Researcher: This site mixes charged side chains with exposed hydrocarbon, so a binder has to replace the water around the former while covering the latter. The target is a zinc-ribbon domain-containing protein from a Bacteroidota bacterium.

Target sequence: MFFIFGWNHTKITEYGAVQEEKCQNCHNTDIWQLKKISRYFTLFFIPVFPHDSENLYHCPICNYGLKLEHEEFEDYKAIAEVNTNCLDKKITEEERSNRLDEIHRKMQQRNESRNSKNRQDSKKWETLAAEKSDAELQTILAQKSEQYNPAFIIAAKTELDKRKS

Starting antibody Fv: VH: EVQLVESGGGLVQPGGSLRLSCAASGFPIYYHRIHWVRQAPGKGLEWVASIDESHDDTSYADSVKGRFTISADTSKNTAYLQMNSLRAEDTAVYYCAREQNYLTERGLTYAIGYWGQGTLVTVSS VL: DIQMTQSPSSLSASVGDRVTITCRASQSIGYNVAWYQQKPGSAPSLLIYSTDSLRSGVPSRFSGSRSGTDFTLTISSLQPEDFATYYCQQLYSGSIATFGQGTKVEIK

Structure prediction before any mutation:
């Protein structure tokens, strides 16, 4: 029995319009679009499973685009869904505005939580560095730097510099 | 609900400085263009400046370039208008306003959908 | 810069009258015009965006139209609450806005 298989069957899912951007490539300003490009392994020309996908946020004019990470892609997908519903007249412009404000509020809350955690993590390393003597910090930086978290090494350098002033 | 509250108006002498604040609630200002629009007593609306933080974009009317600076602090959800070298003709009610986009079959279009109640700036000896 | 020349500067009208206000752009701006109503002591409020699209909650007696660079706001049957000042505004470039000089609609 002869098996026929393929690796590069491509499916494009278009999610619609997100927001206006000025394109770095063509310098035009237009409403950027969201799509997912999925590549499938095929058996007898039938797509079996996706083995690769890209979440693309792109200029509608020249197709220059940005690959999005999962979290940002889900946010833009929600925006595109709201916009599509408004264009299809399933919701009003007022409802579109309210839903977009909600999505943006959640995005900002997530960003604020991330920034707060980063400051808390940074303070943790600063505290640990401040507990060490000059000699300990100098030994770590000169001879053992690869044994420590890079964020701690930055905090250790900063602490020694602070102590010199 | 979307709300904009201006503050910082008052009486100031010519050549002086004043900073206006626009506290926004119900939406994050990072994602919306914020405008300052002023209205001298008995006169029409005059656009002053705008800021779009998400695109790092600011613009100014010619009448205020070099004297006024618009800025925003997204952590406080507040926009600011720093007014320097004030003149008598800067006397006005200053409105903070949020731009609204509308997605139509003609494409994306804009209008100022939300306005604060304004704060009075008087520049007088 | 784009200039918006609005006319008339004032008009007197009676309840029930048809009122027409015109705004001319100094260059082509497509359909990128908004209209605002302002009552004394209050901030402006948006009536119409994209030349002829009514904002939610705006009465159907308000309408907008375009002929080339000439834009028109029409009130088909003036009501007591419509005595106010009206402004056109261009938003062709998303970063810069320009208002017309305003039209005060007064009771005859």
């Amino acid at each position: 029995m002869f098996f026929i298989f393929g690796w590069n069957h491509t499916k494009i899912t278009e999610y619609g319009a997100v927001q206006e951007e000025k394109c770095q490539n063509c310098h035009n300003t237009d409403i950027w679009q969201l799509k997912k490009i999925s590549r499938y392994f095929t058996l007898f020309f039938i797509p079996v499973f996706p083995h690769d996908s890209e979440n693309l946020y792109h200029c509608p004019i020249c197709n220059y685009g940005l690959k999005l990470e999962h979290e940002e892609f889900e946010d833009y997908k929600a925006i595109a869904e709201v916009n599509t519903n408004c264009l299809d007249k399933k919701i009003t412009e007022e409802e579109r505005s309210n839903r977009l404000d909600e999505i943006h509020r959640k995005m900002q809350q997530r960003n604020e939580s991330r920034n707060s955690k980063n400051r808390q993590d940074s303070k943790k390393w600063e505290t640990l560095a401040a507990e060490k003597s000059d000699a300990e910090l100098q030994t770590i930086l000169a001879q053992k730097s690869e044994q420590y978290n890079p964020a701690f090494i930055i905090a250790a350098k900063t602490e020694l510099d602070k102590r010199k002033s | 609900e979307v709300q904009l509250v201006e503050s910082g108006g008052g009486l100031v002498q010519p050549g002086g400085s004043l900073r206006l604040s626009c506290a926004a609630s119900g939406f994050p200002i990072y994602y919306h263009r914020i405008h300052w629009v002023r209205q001298a007593p008995g006169k029409g609306l005059e656009w002053v400046a705008s800021i779009d933080e998400s695109h790092d974009d600011t613009s100014y009317a010619d009448s205020v370039k070099g004297r006024f600076t618009i800025s925003a602090d997204t952590s406080k959800n507040t926009a600011y208008l720093q007014m320097n070298s004030l003149r008598a003709e800067d006397t006005a009610v200053y409105y903070c306003a949020r731009e609204q986009n509308y997605l139509t079959e003609r494409g994306l279009t804009y209008a100022i959908g939300y306005w604060g109640q304004g704060t009075l700036v008087t520049v007088s000896s | 810069d784009i200039q918006m020349t609005q006319s008339p500067s004032s008009l007197s009208a009676s309840v029930g009258d048809r009122v027409t206000i015109t705004c001319r752009a100094s260059q082509s701006i497509g359909y990128n015009v908004a209209w605002y109503q302002q009552k004394p002591g209050s901030a402006p409020s948006l009536l119409i965006y994209s030349t002829d699209s009514l904002r939610s909650g705006v009465p159907s007696r308000f309408s907008g139209s375009r002929s080339g660079t000439d834009f028109t706001l029409t009130i088909s049957s003036l009501q007591p609450e419509d005595f106010a000042t009206y402004y056109c505004q261009q938003l062709y470039s998303g970063s810069i806005a320009t208002f017309g000089q305003g039209t005060k609609v007064e009771i005859k």

Modeller: Every structure and outcome here is computed, so any verdict on binding is a prediction rather than a measurement. H: and L: mark the antibody's heavy and light chains, each numbered sequentially, and target residues have no prefix. Initially, CDR-H1 lies along the target helix bearing D101 and H104, CDR-H2 reaches E21, and CDR-H3 spans helices and strands.

Researcher: What happens with H:N101W and L:S56N?

Modeller: The modelled interface deteriorates sharply. H:N101 in CDR-H3 hydrogen-bonds to R96 through both backbone and side chain, and L:S56 in CDR-L2 to E94. The variant has no reliable placement. Tryptophan may be too bulky, but either change could be responsible.

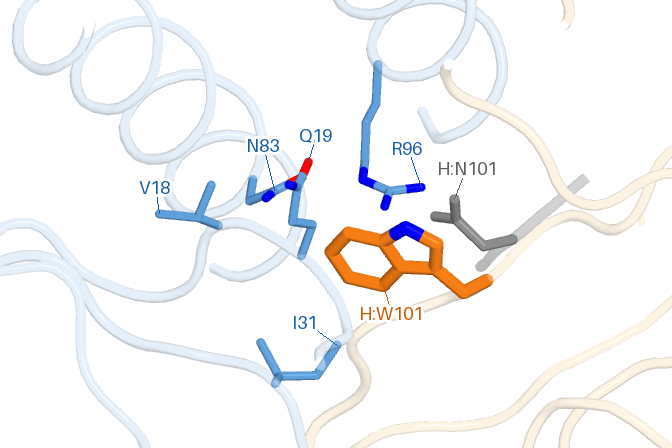
H:N101W near R96, I31 and N83, with the old side chain gray, the new one orange and target residues blue. The close-ups each come from a single predicted structure, whose polar contacts are dashed; the text follows the consensus of the predictions, so the two can differ.

Researcher: And H:N101V, H:T104S and H:L108Y, all in CDR-H3?

Modeller: The modelled interface holds about level, but the antibody sits differently. H:V101 trades R96 for L56, K67 and a backbone hydrogen bond with G65. H:S104 brushes I12 instead of L87, and H:Y108 meets I37 and E54 instead of E20 and I31. This says little about the original site, and the starting design stays.

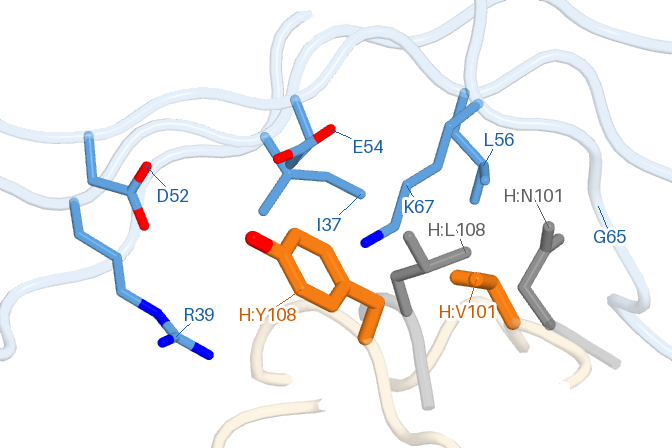
H:N101V and H:L108Y near L56, K67, I37 and E54, with the old binder superimposed on the new pose.

Researcher: What about H:P28H, H:N101A and L:Y49F?

Modeller: The modelled interface deteriorates severely, leaving no dependable pose. H:P28 in CDR-H1 had rested against H104, R105 and Q108, while framework residue L:Y49 only grazed E93. Losing proline's rigid ring or the asparagine amide that bonds to R96 could each matter.

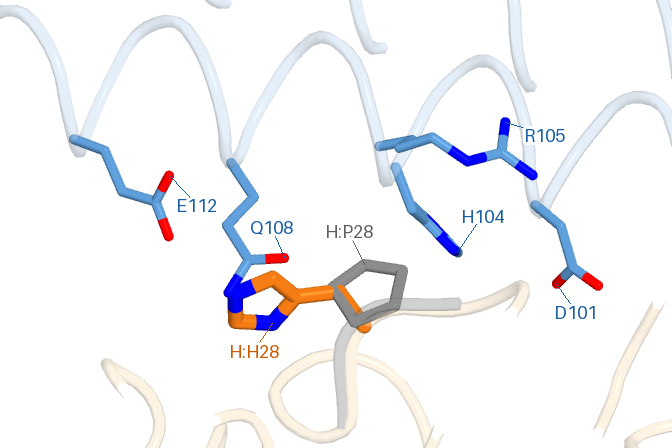
H:P28H near H104, R105 and Q108, with the variant superimposed on the earlier pose.

Researcher: How do H:T104S and H:E105Y fare?

Modeller: The modelled interface improves greatly, making this the running best. In CDR-H3, H:S104 grazes L87 as threonine did, and H:Y105 now brushes it too, where glutamate had no lasting contact. L:Y49 settles against E93. An aromatic ring plausibly suits leucine better than a carboxylate does, though such light contacts hardly explain so large a gain.

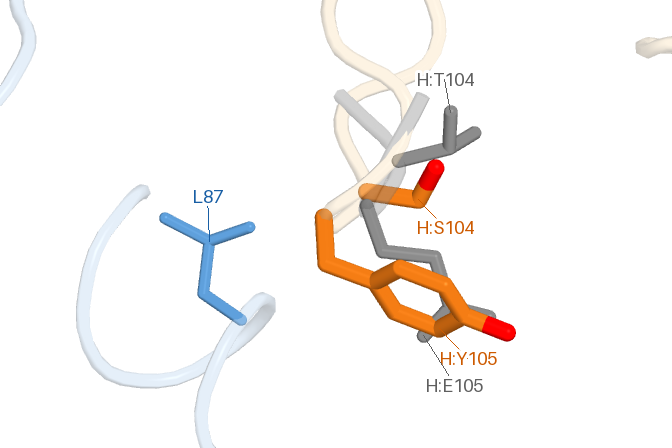
H:T104S and H:E105Y beside L87.

Researcher: From there, what do H:G26E and H:L108H do?

Modeller: The modelled interface deteriorates. H:E26 in CDR-H1 keeps glycine's backbone hydrogen bond to R105 but adds no salt bridge. H:H108 retains I31 and loses leucine's packing on E20. New contacts of H:F27 with D101 and H:L103 with R96 apparently fail to compensate.

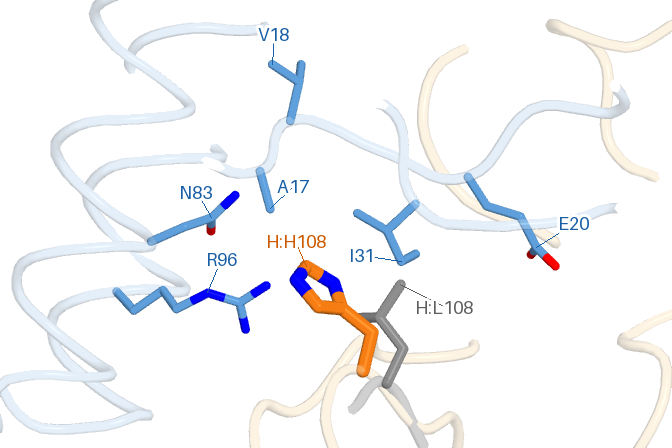
H:L108H near E20 and I31.

Researcher: Suppose the substitutions are H:H32N, H:H55L and H:L108Y?

Modeller: The modelled interface deteriorates heavily, and no convincing pose emerges. H:H32 in CDR-H1 had hydrogen-bonded to D101, H:H55 in CDR-H2 to E21, and H:L108 had covered E20 and I31. Disturbing both histidine anchors may be too much here, but the effects cannot be separated.

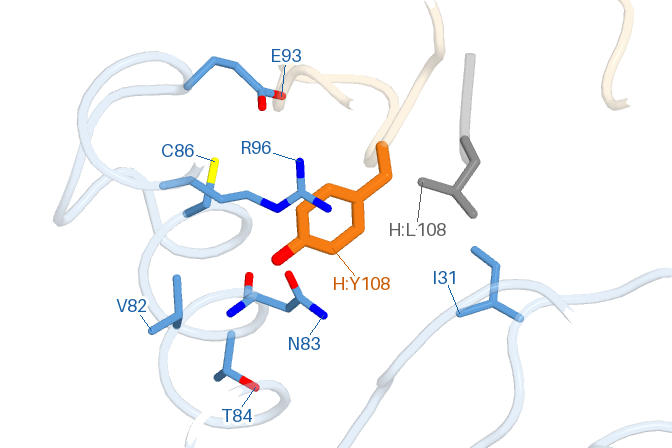
H:L108Y near I31, N83 and R96, with the variant superimposed on the earlier pose.

Researcher: What comes of H:G26P, H:Y114N and L:S93E?

Modeller: Here the modelled interface deteriorates. Proline, which lacks a backbone NH and restricts the loop, only skims R105, and glycine's hydrogen bond is gone. H:N114 in CDR-H3 and L:E93 in CDR-L3 lose faint contacts with S97 and E20, respectively. The L:S56 bond to E94 also disappears, although H:Y105 engages L87 more closely and H:F27 meets D101.

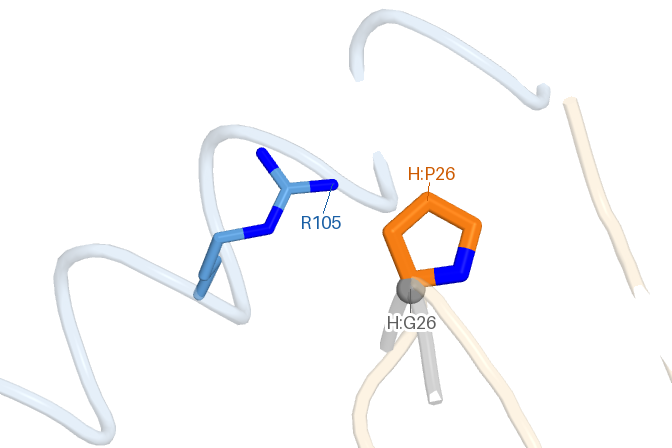
H:G26P beside R105.

Researcher: And H:Y105W with L:Y49Q?

Modeller: The modelled interface deteriorates markedly. Tryptophan still only grazes L87, while glutamine gives up the tyrosine's packing on E93. H:Q100 loses its hydrogen bond to S97, H:N101 its backbone bond to R96, and H:L108 its contact with E20. Those scattered losses suggest that CDR-H3 shifts.

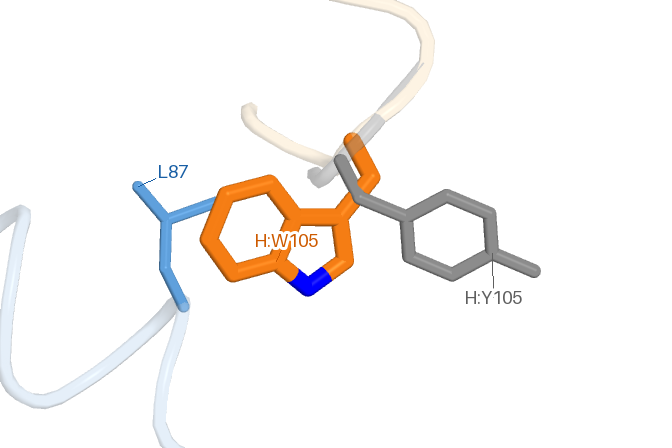
H:Y105W beside L87.

Researcher: What is the result of H:G26L, H:Y30G and L:S56R?

Modeller: The modelled interface deteriorates steeply, with the antibody's position left uncertain. H:G26 and L:S56 had bonded to R105 and E94. H:Y30 had no persistent contact, though it might support CDR-H1. Arginine near E94 looks complementary, but this combination cannot show whether it helps.

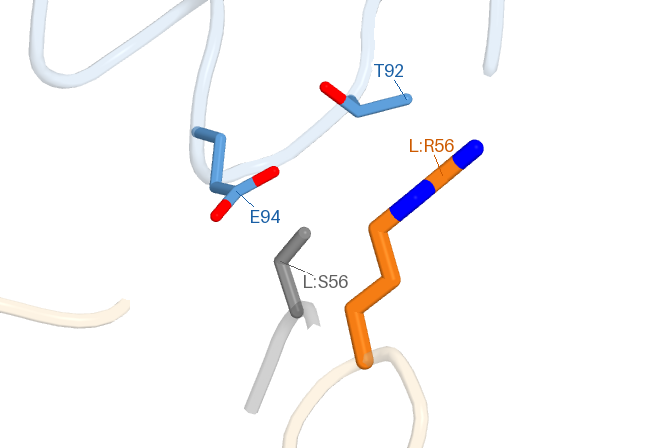
L:S56R near T92 and E94.

Researcher: How about H:S54R, H:E99L and H:L108Y?

Modeller: The modelled interface improves, and this becomes the running best. Where serine made no stable contact, H:R54 in CDR-H2 lies against Q19, hydrogen-bonds to the E20 backbone and forms a salt bridge with E21. Its long, positive side chain seems well suited to this acidic strand. H:Y108 leaves E20, covers D30 and I31, and hydrogen-bonds to the T29 backbone. Position H:99 in CDR-H3 stays clear of the target.

H:H55 also gains a bond to the E20 backbone, H:F27 meets D101, and H:L103 meets R96, while contacts with E93 and E94 are lost. The credit belongs to the set, since H:L108Y also appears in a neutral round and a very poor one.

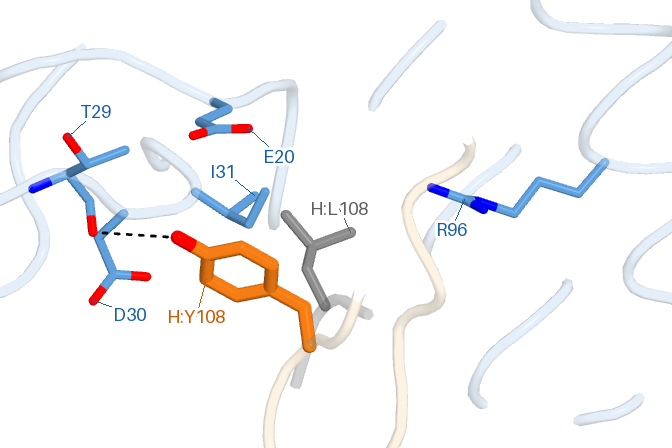
H:L108Y near T29, D30 and I31.

Researcher: What follows from H:H32R, H:G113A and L:Y31D?

Modeller: With these the modelled interface improves, so they enter the running best. H:R32 turns histidine's hydrogen bond to D101 into a salt bridge, plausibly because arginine stays charged where histidine is mostly neutral. Neither H:113 in CDR-H3 nor L:31 in CDR-L1 holds a contact before or after, but indirect effects remain possible.

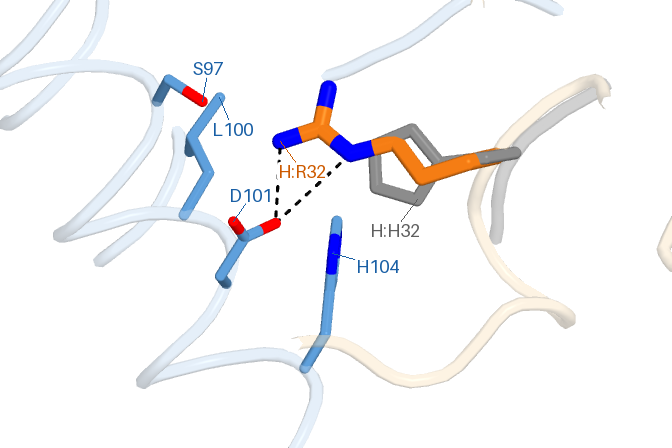
H:H32R near D101 and H104.

Researcher: And H:F27I, H:Y31K and H:Y114D?

Modeller: The modelled interface deteriorates drastically, and no trustworthy pose remains. All the replaced residues are aromatics facing one helix: H:F27 against D101, H:Y31 against H104 and M107, and H:Y114 now hydrogen-bonded to S97. The replacements probably cover it less well, and the new charges may be costly to bury.

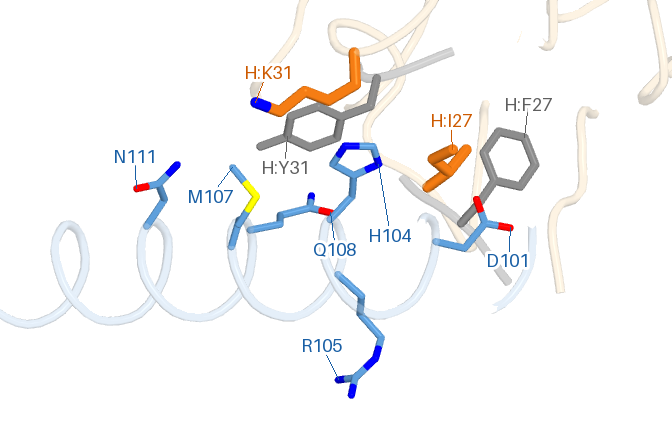
H:Y31K and H:F27I near D101, H104 and M107.

Researcher: What do H:R32N, H:H55L and H:Q100L give?

Modeller: The modelled interface is essentially unchanged, so the running best stands. H:N32 merely brushes D101, and H:L55 swaps hydrogen bonds to E20 and E21 for packing against E20. H:L100 in CDR-H3 skims S97, much like glutamine. H:D57 gains a salt bridge with K22, but H:D52 nears the like-charged E20, H:P28 loses R105 and Q108, and H:R98 loses S97. The contacts don't readily explain the tie, which shows that the H:R32 salt bridge is dispensable in this combination.

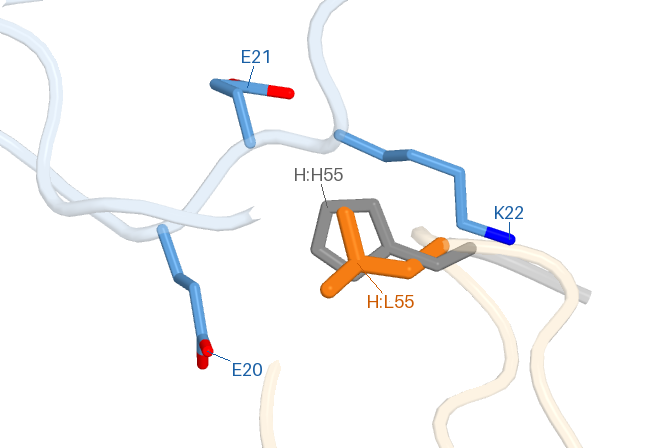
H:H55L near E20, E21 and K22.

Researcher: What about H:F27L, H:R54K and H:N101H?

Modeller: The modelled interface deteriorates. H:L27 hardly reaches D101. H:K54 keeps the E21 salt bridge but loses Q19 and the E20 backbone bond, which H:H55 also loses, suggesting that arginine offers more than charge. H:H101 keeps the backbone bond to R96 but turns its side chain to E20. New hydrogen bonds from H:R32 to H104 and framework H:T74 to Q108 seem insufficient.

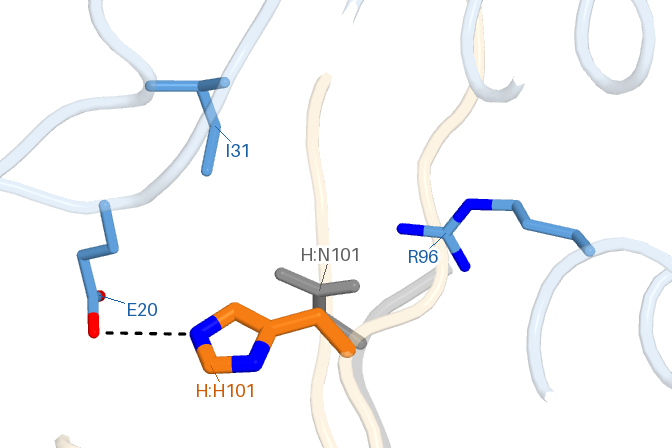
H:N101H near E20, I31 and R96.

Researcher: Which design is best overall?

Modeller: The one carrying H:H32R, H:S54R, H:E99L, H:T104S, H:E105Y, H:L108Y, H:G113A and L:Y31D. Its modelled interface is confidently placed and greatly improved over the start.

Final sequence: VH: EVQLVESGGGLVQPGGSLRLSCAASGFPIYYRRIHWVRQAPGKGLEWVASIDERHDDTSYADSVKGRFTISADTSKNTAYLQMNSLRAEDTAVYYCARLQNYLSYRGYTYAIAYWGQGTLVTVSS VL: DIQMTQSPSSLSASVGDRVTITCRASQSIGDNVAWYQQKPGSAPSLLIYSTDSLRSGVPSRFSGSRSGTDFTLTISSLQPEDFATYYCQQLYSGSIATFGQGTKVEIK

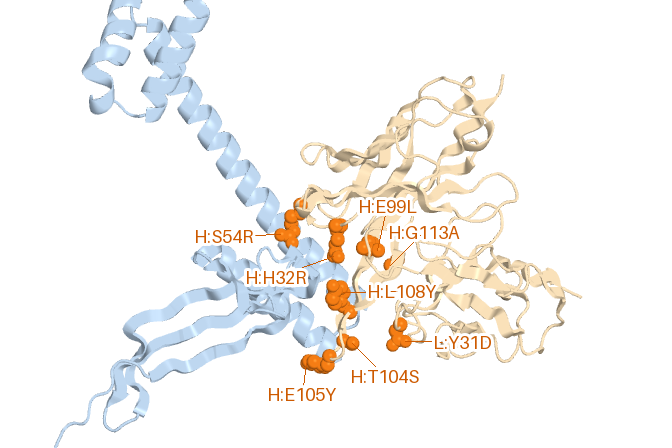
The final complex, with the target pale blue, the binder pale orange and the substituted side chains as orange spheres.

Researcher: So what does this target want from a binder?

Modeller: The predictions favor positive or hydrogen-bonding side chains at its acidic patches: H:R54 and H:H55 at E20 and E21, H:Y110 at E20, and H:R98 with H:R32 at D101. Along the D101 helix they favor rings at H:F27, H:P28, H:Y31 and H:Y114, with H:G26 and H:N101 bonding to R105 and R96. H:L103 supplies hydrophobic cover for I31 and L87, and H:Y102 rests on E93. Tyrosine combines packing with hydrogen bonding at H:105, which finally engages L87 and D88, and at H:108, beside T29 and I31.

They disfavor combinations that replace H:G26, strip the helix-facing rings, or put tryptophan at H:101 or H:105. Because the substitutions come in groups, each single-position preference remains an inference.